# Side-chain recognition between a minibinder and an FMN reductase-like protein

The target is an NADPH-dependent FMN reductase-like domain-containing protein from Bdellovibrionota, and the sequence used may represent one domain of it.

Target sequence: MKILSLCGSIREGSSSGLLLDAFRSVLPVGGEWSSVNLKSLPYFDPACQFSNVPAVVTEIRREAFLADYIAIATPEYAHGIPGILKNALEWLICEETMKKKVVLFVASPSGGEYVLQYLSETLRTMDLLLSAELTMVINNARNQLSADGTIDPGLKNSLIELSQHL

The starting design is a 63-residue minibinder: MSRFDQLLERYLKIRRKLDRGEDIEEALRLFLEMKELVKDTDDEDNLRAVEKAERDFGEFFRQ

Backbone model:
């Protein structure tokens, strides 16, 4: 099983990054994990969406095609999708991602209502497959995930349970 | 660019048409050529790409 991950926060030690690390840690041994460096992507240019595609974008699209799941962890910035994540998603409106299943984590103290609404619509437009079983909202992530790698036992059990739907 | 990469690129360009039930013969031809190229390979990415292409026929026509 291969997972391609997108982290909506560029900050080192972010709750979103720690969530992806925690999710990775409960997966069966022998799987593959690739992480997209969202900072490496140019600003989306629709003139280059399907012609003269940047090499870094071509590589990420190939990784997405080969993946079984795309895992996304994101905060809610200004009631919306973080700009760096939205940029990556616009590059991923392509044939490689058709019907790809998504694992979605939202780390937001406010419950993430706005980012869930807008991200769900964006992902649906991309022909990506969301499901309730593979979606998790964490409203107190700072208390459940530490920079030293400590994971709240309840959150860890929830991640293990989610992983059984993969 | 390898021959496999050229075939995969062409397959991906028609993948949405295949989902609509169009270009089925061309998609199948490209898939079978890719499958032949990987018979004796240990390139795991190419083997996985063929596996994903094969699943397209099952998923796009599952109804």
């Amino acid at each position: 099983m291969k997972i391609l991950s997108l982290c909506g926060s560029i900050r080192e030690g972010s709750s979103s990054g720690l969530l992806l690390d925690a999710f990775r840690s409960v997966l069966p041994v022998g799987g593959e994990w690739s992480s997209v460096n969202l900072k490496s992507l140019p600003y989306f240019d629709p003139a280059c969406q399907f012609s003269n595609v940047p090499a870094v974008v071509t590589e990420i699209r190939r990784e997405a095609f080969l993946a079984d799941y795309i895992a996304i962890a994101t905060p809610e910035y200004a009631h919306g999708i973080p700009g760096i994540l939205k940029n990556a998603l616009e590059w991923l409106i392509c044939e490689e991602t058709m019907k790809k299943k998504v694992v979605l984590f939202v780390a937001s103290p406010s419950g993430g209502e706005y980012v869930l609404q807008y991200l769900s619509e964006t992902l649906r437009t991309m022909d990506l497959l969301l499901s309730a079983e593979l979606t998790m909202v964490i409203n107190n992530a700072r208390n459940q995930l530490s920079a030293d790698g400590t994971i709240d036992p309840g959150l860890k059990n929830s991640l293990i349970e989610l992983s059984q739907h993969l | 660019m390898s021959r496999f990469d050229q075939l995969l690129e062409r397959y991906l360009k028609i993948r949405r048409k295949l989902d609509r039930g169009e270009d089925i013969e061309e998609a199948l031809r490209l898939f079978l050529e890719m499958k032949e190229l990987v018979k004796d390979t240990d390139d795991e990415d190419n083997l996985r790409a063929v596996e994903k292409a094969e699943r397209d026929f099952g998923e796009f026509f599952r109804q």

The target's site comprises Arg62, Phe65, Leu66, Glu95 and Glu96 in helices, Lys2 in a strand, and Ala67, Asp68, Met98, Lys99 and Lys100 in loops. The binder faces it with helices 1 and 3. All structures and binding effects described here, however plausible, are computed rather than measured.

## 1. Leu12→Phe

After Leu12→Phe, the binder is predicted to hold the target more tightly than the starting design does. Leu12, in helix 1, lies against the target's Phe65 and Glu96; phenylalanine keeps both and also reaches Glu95. The broader ring probably covers this surface better.

Nearby contacts shift too. The binder's Phe4 settles against target Arg62 and Leu66, and its Leu8 against Phe65. Its Arg15 leaves Phe65, while its Arg16 gives up Met98 and a salt bridge to Asp127. The edit is carried forward.

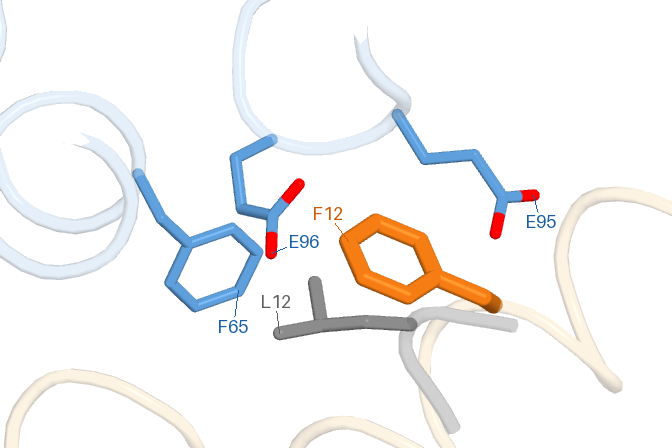
Leu12→Phe beside target Phe65, Glu95 and Glu96, with the old side chain in gray, the new one in orange and target residues in blue. In every panel, a dashed line is a polar contact in that particular model; some don't hold up in repeat predictions, and the text doesn't count them.

## 2. Phe12→Ser + Ala49→Leu

I'd call Phe12→Ser + Ala49→Leu a heavy loss for predicted binding. No reliable complex emerges. Serine removes the ring that covers target Phe65, and leucine adds bulk in helix 3, where Ala49 only grazes Phe65 and Leu66. A cavity, crowding or both could be responsible.

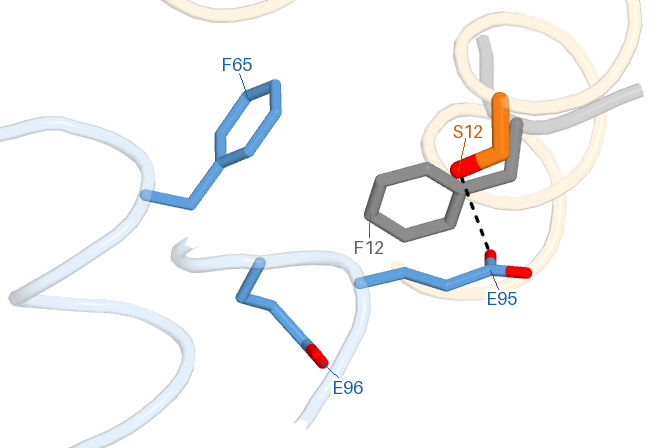
Phe12→Ser with target Phe65, Glu95 and Glu96.

## 3. Phe12→Lys

For this binder, Phe12→Lys is predicted to hinder binding severely. Lysine might seem a good partner for the target's Glu95 and Glu96, yet the binder's placement becomes uncertain. A flexible, charged chain is probably a poor substitute for a ring against Phe65.

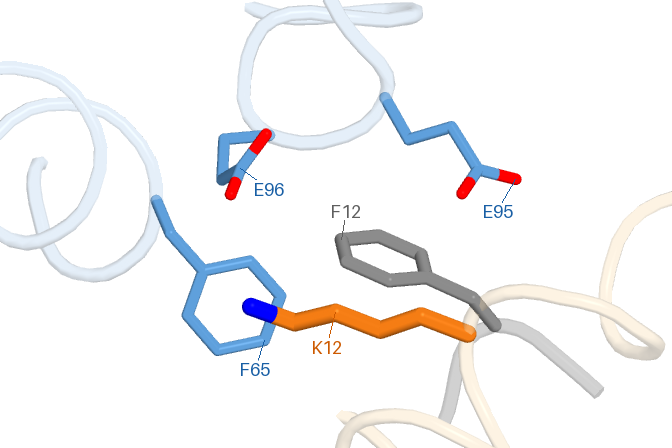
Phe12→Lys laid onto the earlier design's pose, with target Phe65, Glu95 and Glu96.

## 4. Leu8→Arg + Phe12→His

Leu8→Arg + Phe12→His brings a large predicted loss in complex formation, and no dependable binding mode remains. Both original helix 1 residues offer nonpolar surface to target Phe65. A charge and a polar ring would be costlier to bury there, though their separate effects are unknown.

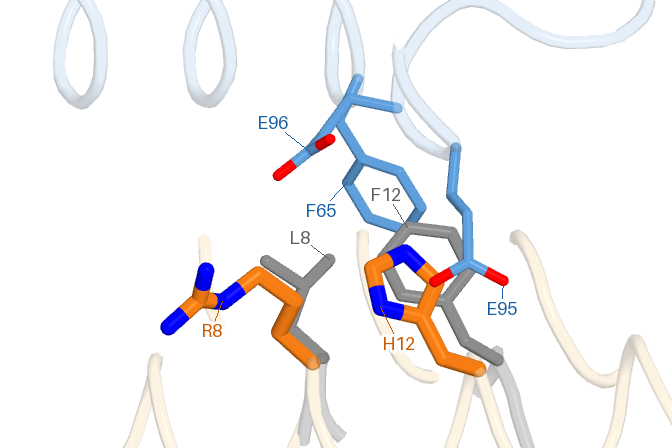
Leu8→Arg + Phe12→His laid onto the earlier design's pose, with target Phe65, Glu95 and Glu96.

## 5. Phe4→Ile + Tyr11→Trp

After Phe4→Ile + Tyr11→Trp, the binder is expected to hold on far more loosely than the best design so far, and its position is unresolved. In helix 1, Phe4 rests on target Arg62 and Leu66, and Tyr11 on Phe65. Both replacements remain hydrophobic, suggesting a problem of shape, but this variant alone cannot say where.

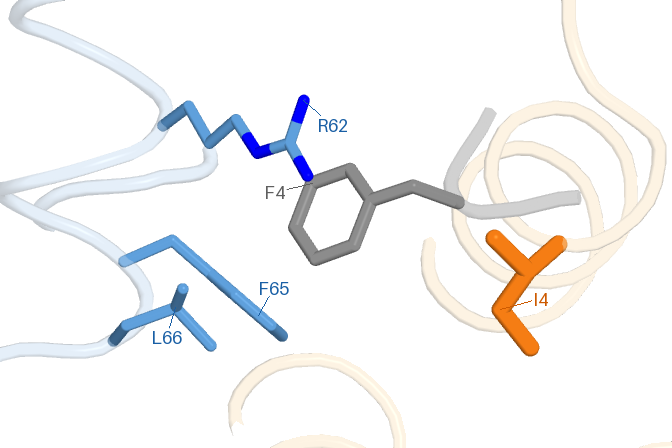
Phe4→Ile laid onto the earlier design's pose, with target Arg62, Phe65 and Leu66.

## 6. Arg15→Glu

I'd count Arg15→Glu as a major setback for predicted binding. Arg15, in helix 1, hydrogen-bonds to the backbone of target Glu95 and lies along Met98. Glutamate cannot donate that bond and would bring negative charge toward an acidic patch, which may be why no credible complex forms.

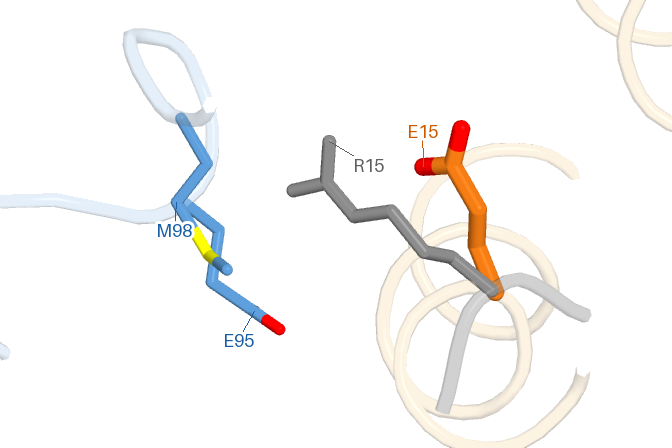
Arg15→Glu laid onto the earlier design's pose, with target Glu95 and Met98.

## 7. Arg15→Tyr

Arg15→Tyr greatly hinders this binder's modelled binding, leaving its orientation in doubt. Tyrosine could in principle touch target Met98 and donate a hydrogen bond. Its rigid ring, however, probably cannot follow arginine's path to the Glu95 backbone, and it lacks the positive charge.

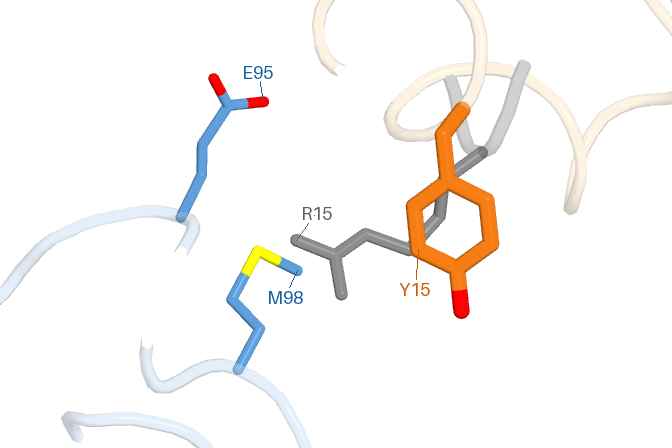
Arg15→Tyr laid onto the earlier design's pose, with target Glu95 and Met98.

## 8. Leu8→Asn

The computed consequence of Leu8→Asn is a large loss, with no settled arrangement of the partners. Asparagine is close to leucine in size, but presents an amide to target Phe65 in place of hydrocarbon. Like the earlier variant containing Arg8, this suggests that the position needs nonpolar surface.

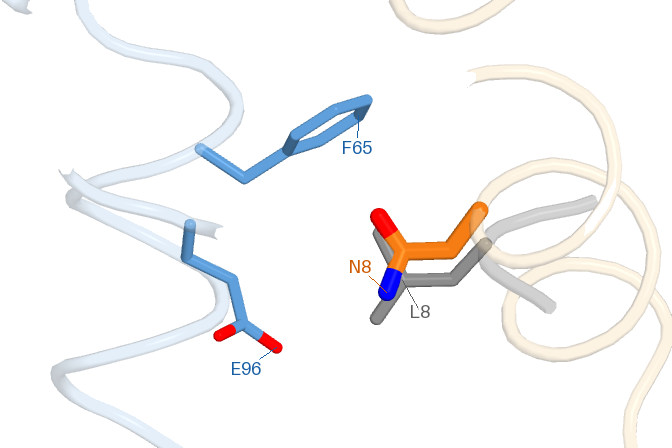
Leu8→Asn with target Phe65 and Glu96.

## 9. Arg16→Ile

After Arg16→Ile, the predicted hold on the target is much looser than that of the best design so far. Arg16, in helix 1, forms a salt bridge with target Glu95, which a short, uncharged isoleucine cannot replace. The complex is no longer well defined, so the bridge may help to anchor this end of the helix.

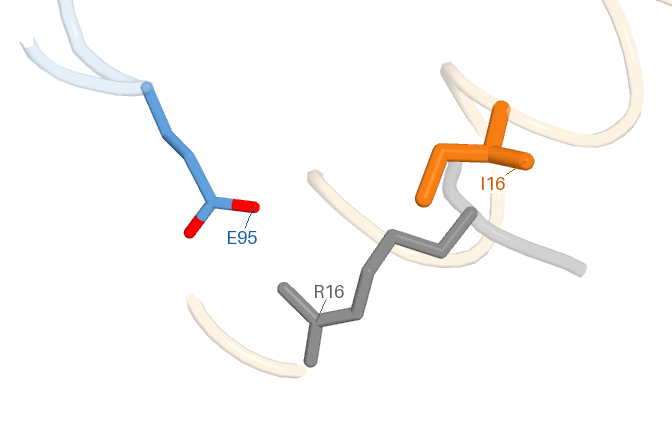
Arg16→Ile with target Glu95.

## 10. Tyr11→Trp

I'd call Tyr11→Trp a clear and large loss for predicted binding. Even with the binder's Phe4 intact, no trustworthy complex appears. The double ring may be too bulky for tyrosine's place beside target Phe65. This edit alone is enough to account for variant 5, leaving the effect of Phe4→Ile unknown.

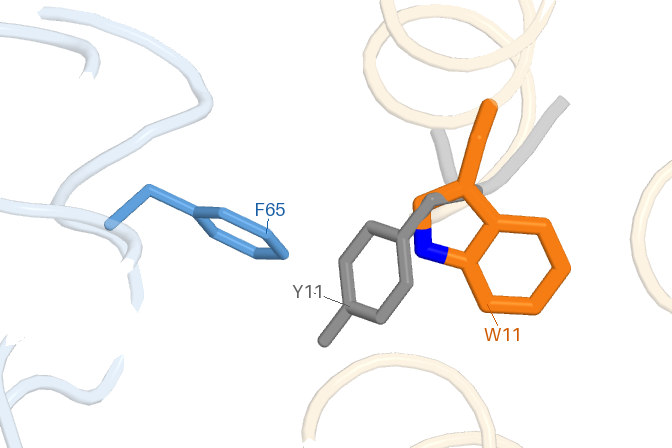
Tyr11→Trp with target Phe65.

## 11. Tyr11→Met

For this binder, Tyr11→Met is expected to hinder binding badly, and the partners again lack a definite fit. Methionine is nonpolar and adaptable, but has no flat face to offer target Phe65. Together with the tryptophan result, this points to a preference for a single aromatic ring.

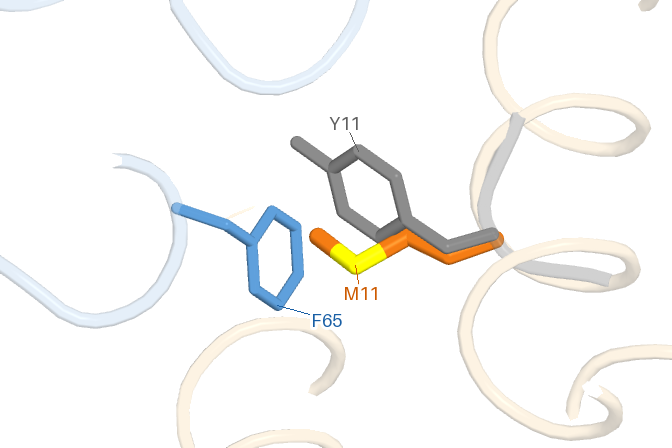
Tyr11→Met with target Phe65.

## 12. Phe4→Tyr + Arg55→Val

Phe4→Tyr + Arg55→Val makes little difference to predicted complex formation. Tyrosine preserves the ring's contacts with target Arg62 and Leu66. In helix 3, valine loses Arg55's salt bridge to target Asp68 and finds no lasting partner. That bridge appears dispensable here, although the edits could offset each other. Neither is carried forward.

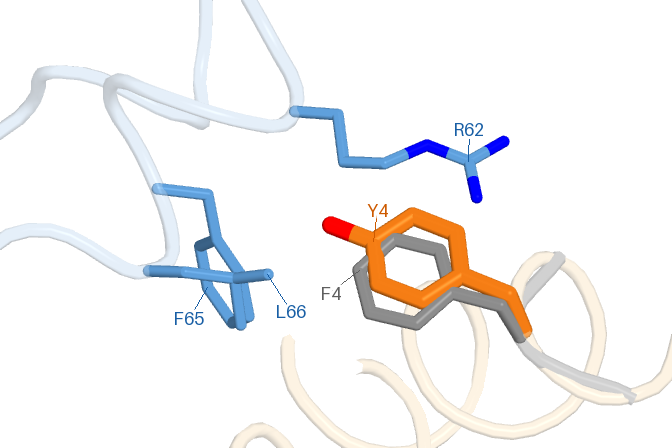
Phe4→Tyr with target Arg62, Phe65 and Leu66.

## 13. Arg15→Trp

After Arg15→Trp, the modelled binder holds on far more loosely than the best design so far, with no convincing placement. Tryptophan offers ample surface for target Met98, but its donor group sits in a stiff ring. As with glutamate and tyrosine, the missing qualities seem to be arginine's reach and positive charge near Glu95.

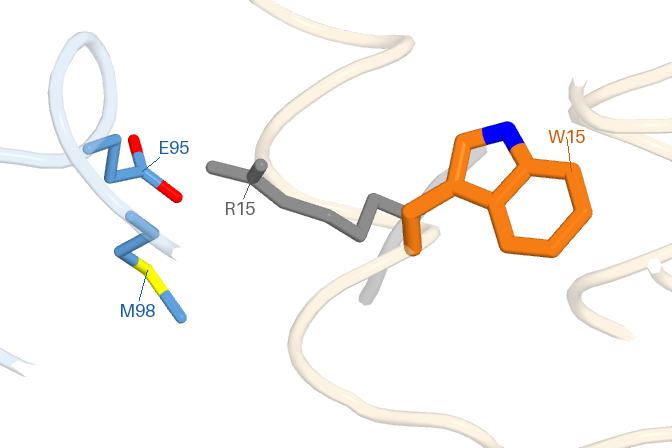
Arg15→Trp laid onto the earlier design's pose, with target Glu95 and Met98.

## 14. Tyr11→Val + Phe12→Tyr

I'd rate Tyr11→Val + Phe12→Tyr a steep loss for predicted binding. The edits alter neighboring contacts with target Phe65, and the complex becomes indeterminate. Valine removes a ring, while tyrosine adds a hydroxyl that may lack room near Glu95 and Glu96. Neither can be singled out.

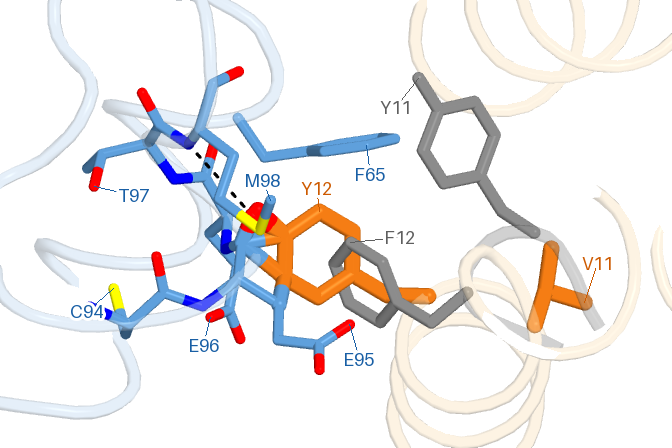
Tyr11→Val + Phe12→Tyr with target Phe65, Cys94, Glu95, Glu96, Thr97 and Met98.

## 15. Phe12→Lys + Ala49→Val

For this binder, Phe12→Lys + Ala49→Val hinders predicted binding. Lys12 lies along target Glu95 and Glu96 and forms a salt bridge with the latter, but abandons Phe65. Val49 meets Phe65 more fully than alanine does. The binder's Arg15 loses its contacts with Glu95 and Met98, and its Arg55 loses the bridge to Asp68.

The loss is milder than with Phe12→Lys alone, so valine seems to compensate partly, perhaps by covering Phe65 from helix 3. The best design so far still carries only Leu12→Phe.

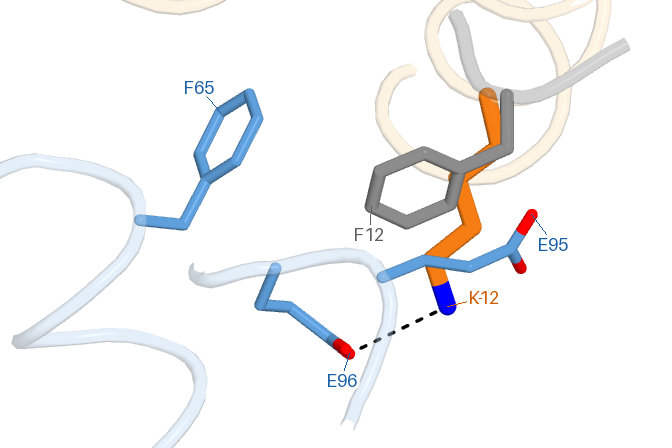
Phe12→Lys with target Phe65, Glu95 and Glu96.

## 16. Lys52→Gly

Lys52→Gly carries a large computed penalty for complex formation and leaves the binding mode unclear. Lys52, in helix 3, rests against target Phe65 while holding its charge near target Lys100. Glycine removes that likely repulsion, but also removes the packing surface and may destabilize the helix.

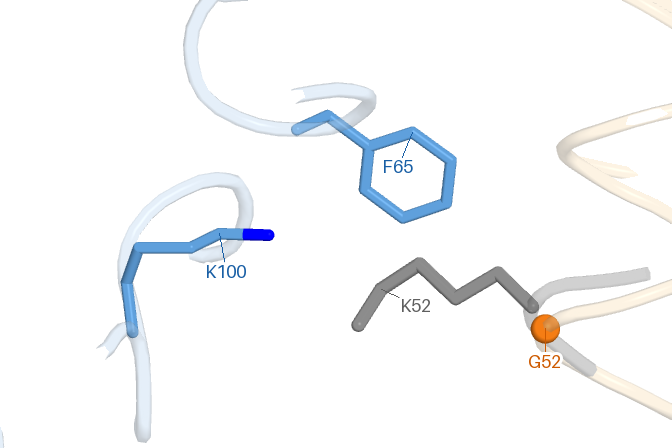
Lys52→Gly laid onto the earlier design's pose, with target Phe65 and Lys100.

## 17. Lys52→Leu

After Lys52→Leu, the binder is predicted to hold the target far more tightly than the best design so far. Leucine keeps the contact with target Phe65, extends it to Leu66 and places no charge near Lys100. The contrast with glycine suggests that this position needs nonpolar bulk, and that removing the charge is not enough.

The binder's Arg15 also shifts, exchanging its previous contacts for a hydrogen bond to the target's Met98 backbone and contact with Lys99. Leu52 joins Phe12 in the best design so far.

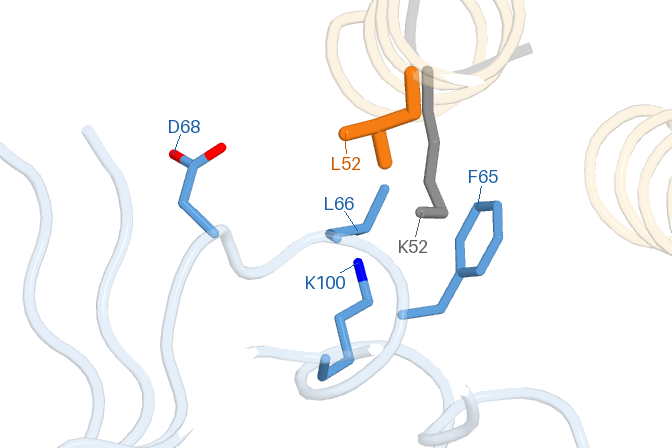
Lys52→Leu with target Phe65, Leu66, Asp68 and Lys100.

## 18. Tyr11→Phe + Asp56→Glu

I'd call Tyr11→Phe + Asp56→Glu a winner for predicted binding. Phe11 keeps a single ring against target Phe65 while shedding the hydroxyl. In helix 3, Asp56 has no persistent partner, whereas the longer glutamate forms a salt bridge with target Lys99. Either edit, or both, could supply the gain.

The binder's Asp19 also pairs with Lys99. Its Arg15 returns from the Met98 backbone to that of Glu95, though its charge sits near Lys99, and its Leu8 loses contact with Glu96. Both edits are kept.

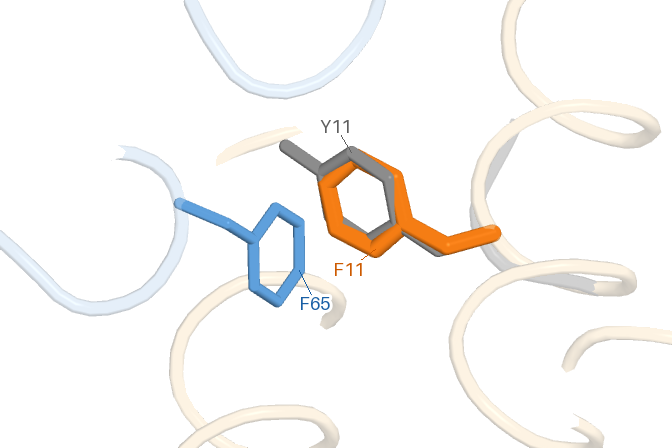
Tyr11→Phe with target Phe65.

## What the target wants from a binder

The best design overall carries Tyr11→Phe + Leu12→Phe + Lys52→Leu + Asp56→Glu. It is predicted to bind far better than the starting design, with a confidently modelled interface.

Final sequence: MSRFDQLLERFFKIRRKLDRGEDIEEALRLFLEMKELVKDTDDEDNLRAVELAEREFGEFFRQ

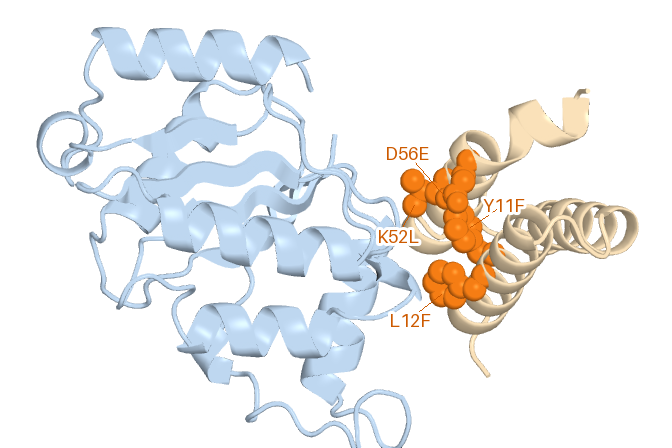
The whole final complex, with the target in pale blue, the binder in pale orange and side chains that differ from the start as orange spheres.

Above all, the predictions favor a fitted nonpolar cover for the target's Phe65 and Leu66. On the binder, that means leucine at 8 and 52, phenylalanine at 12, and a single aromatic ring at 11. Position 4 contributes another ring, with tyrosine apparently tolerated.

Around this core, they favor arginines at binder positions 15 and 16, directed at the backbone and side chain of target Glu95, respectively. Acidic residues at 19 and 56 complement target Lys99. Binder Asp45 pairs with target Arg62, and Arg48 with Asp68, though neither is tested by an edit; Arg55's bridge to Asp68 appears less important.

The predictions argue against polar or charged side chains at binder positions 8 and 12, tryptophan or methionine at 11, rings or an acid at 15, isoleucine at 16, and glycine or lysine at 52. Salt bridges seem most useful at the rim, where they take nothing away from the packing around the target's Phe65.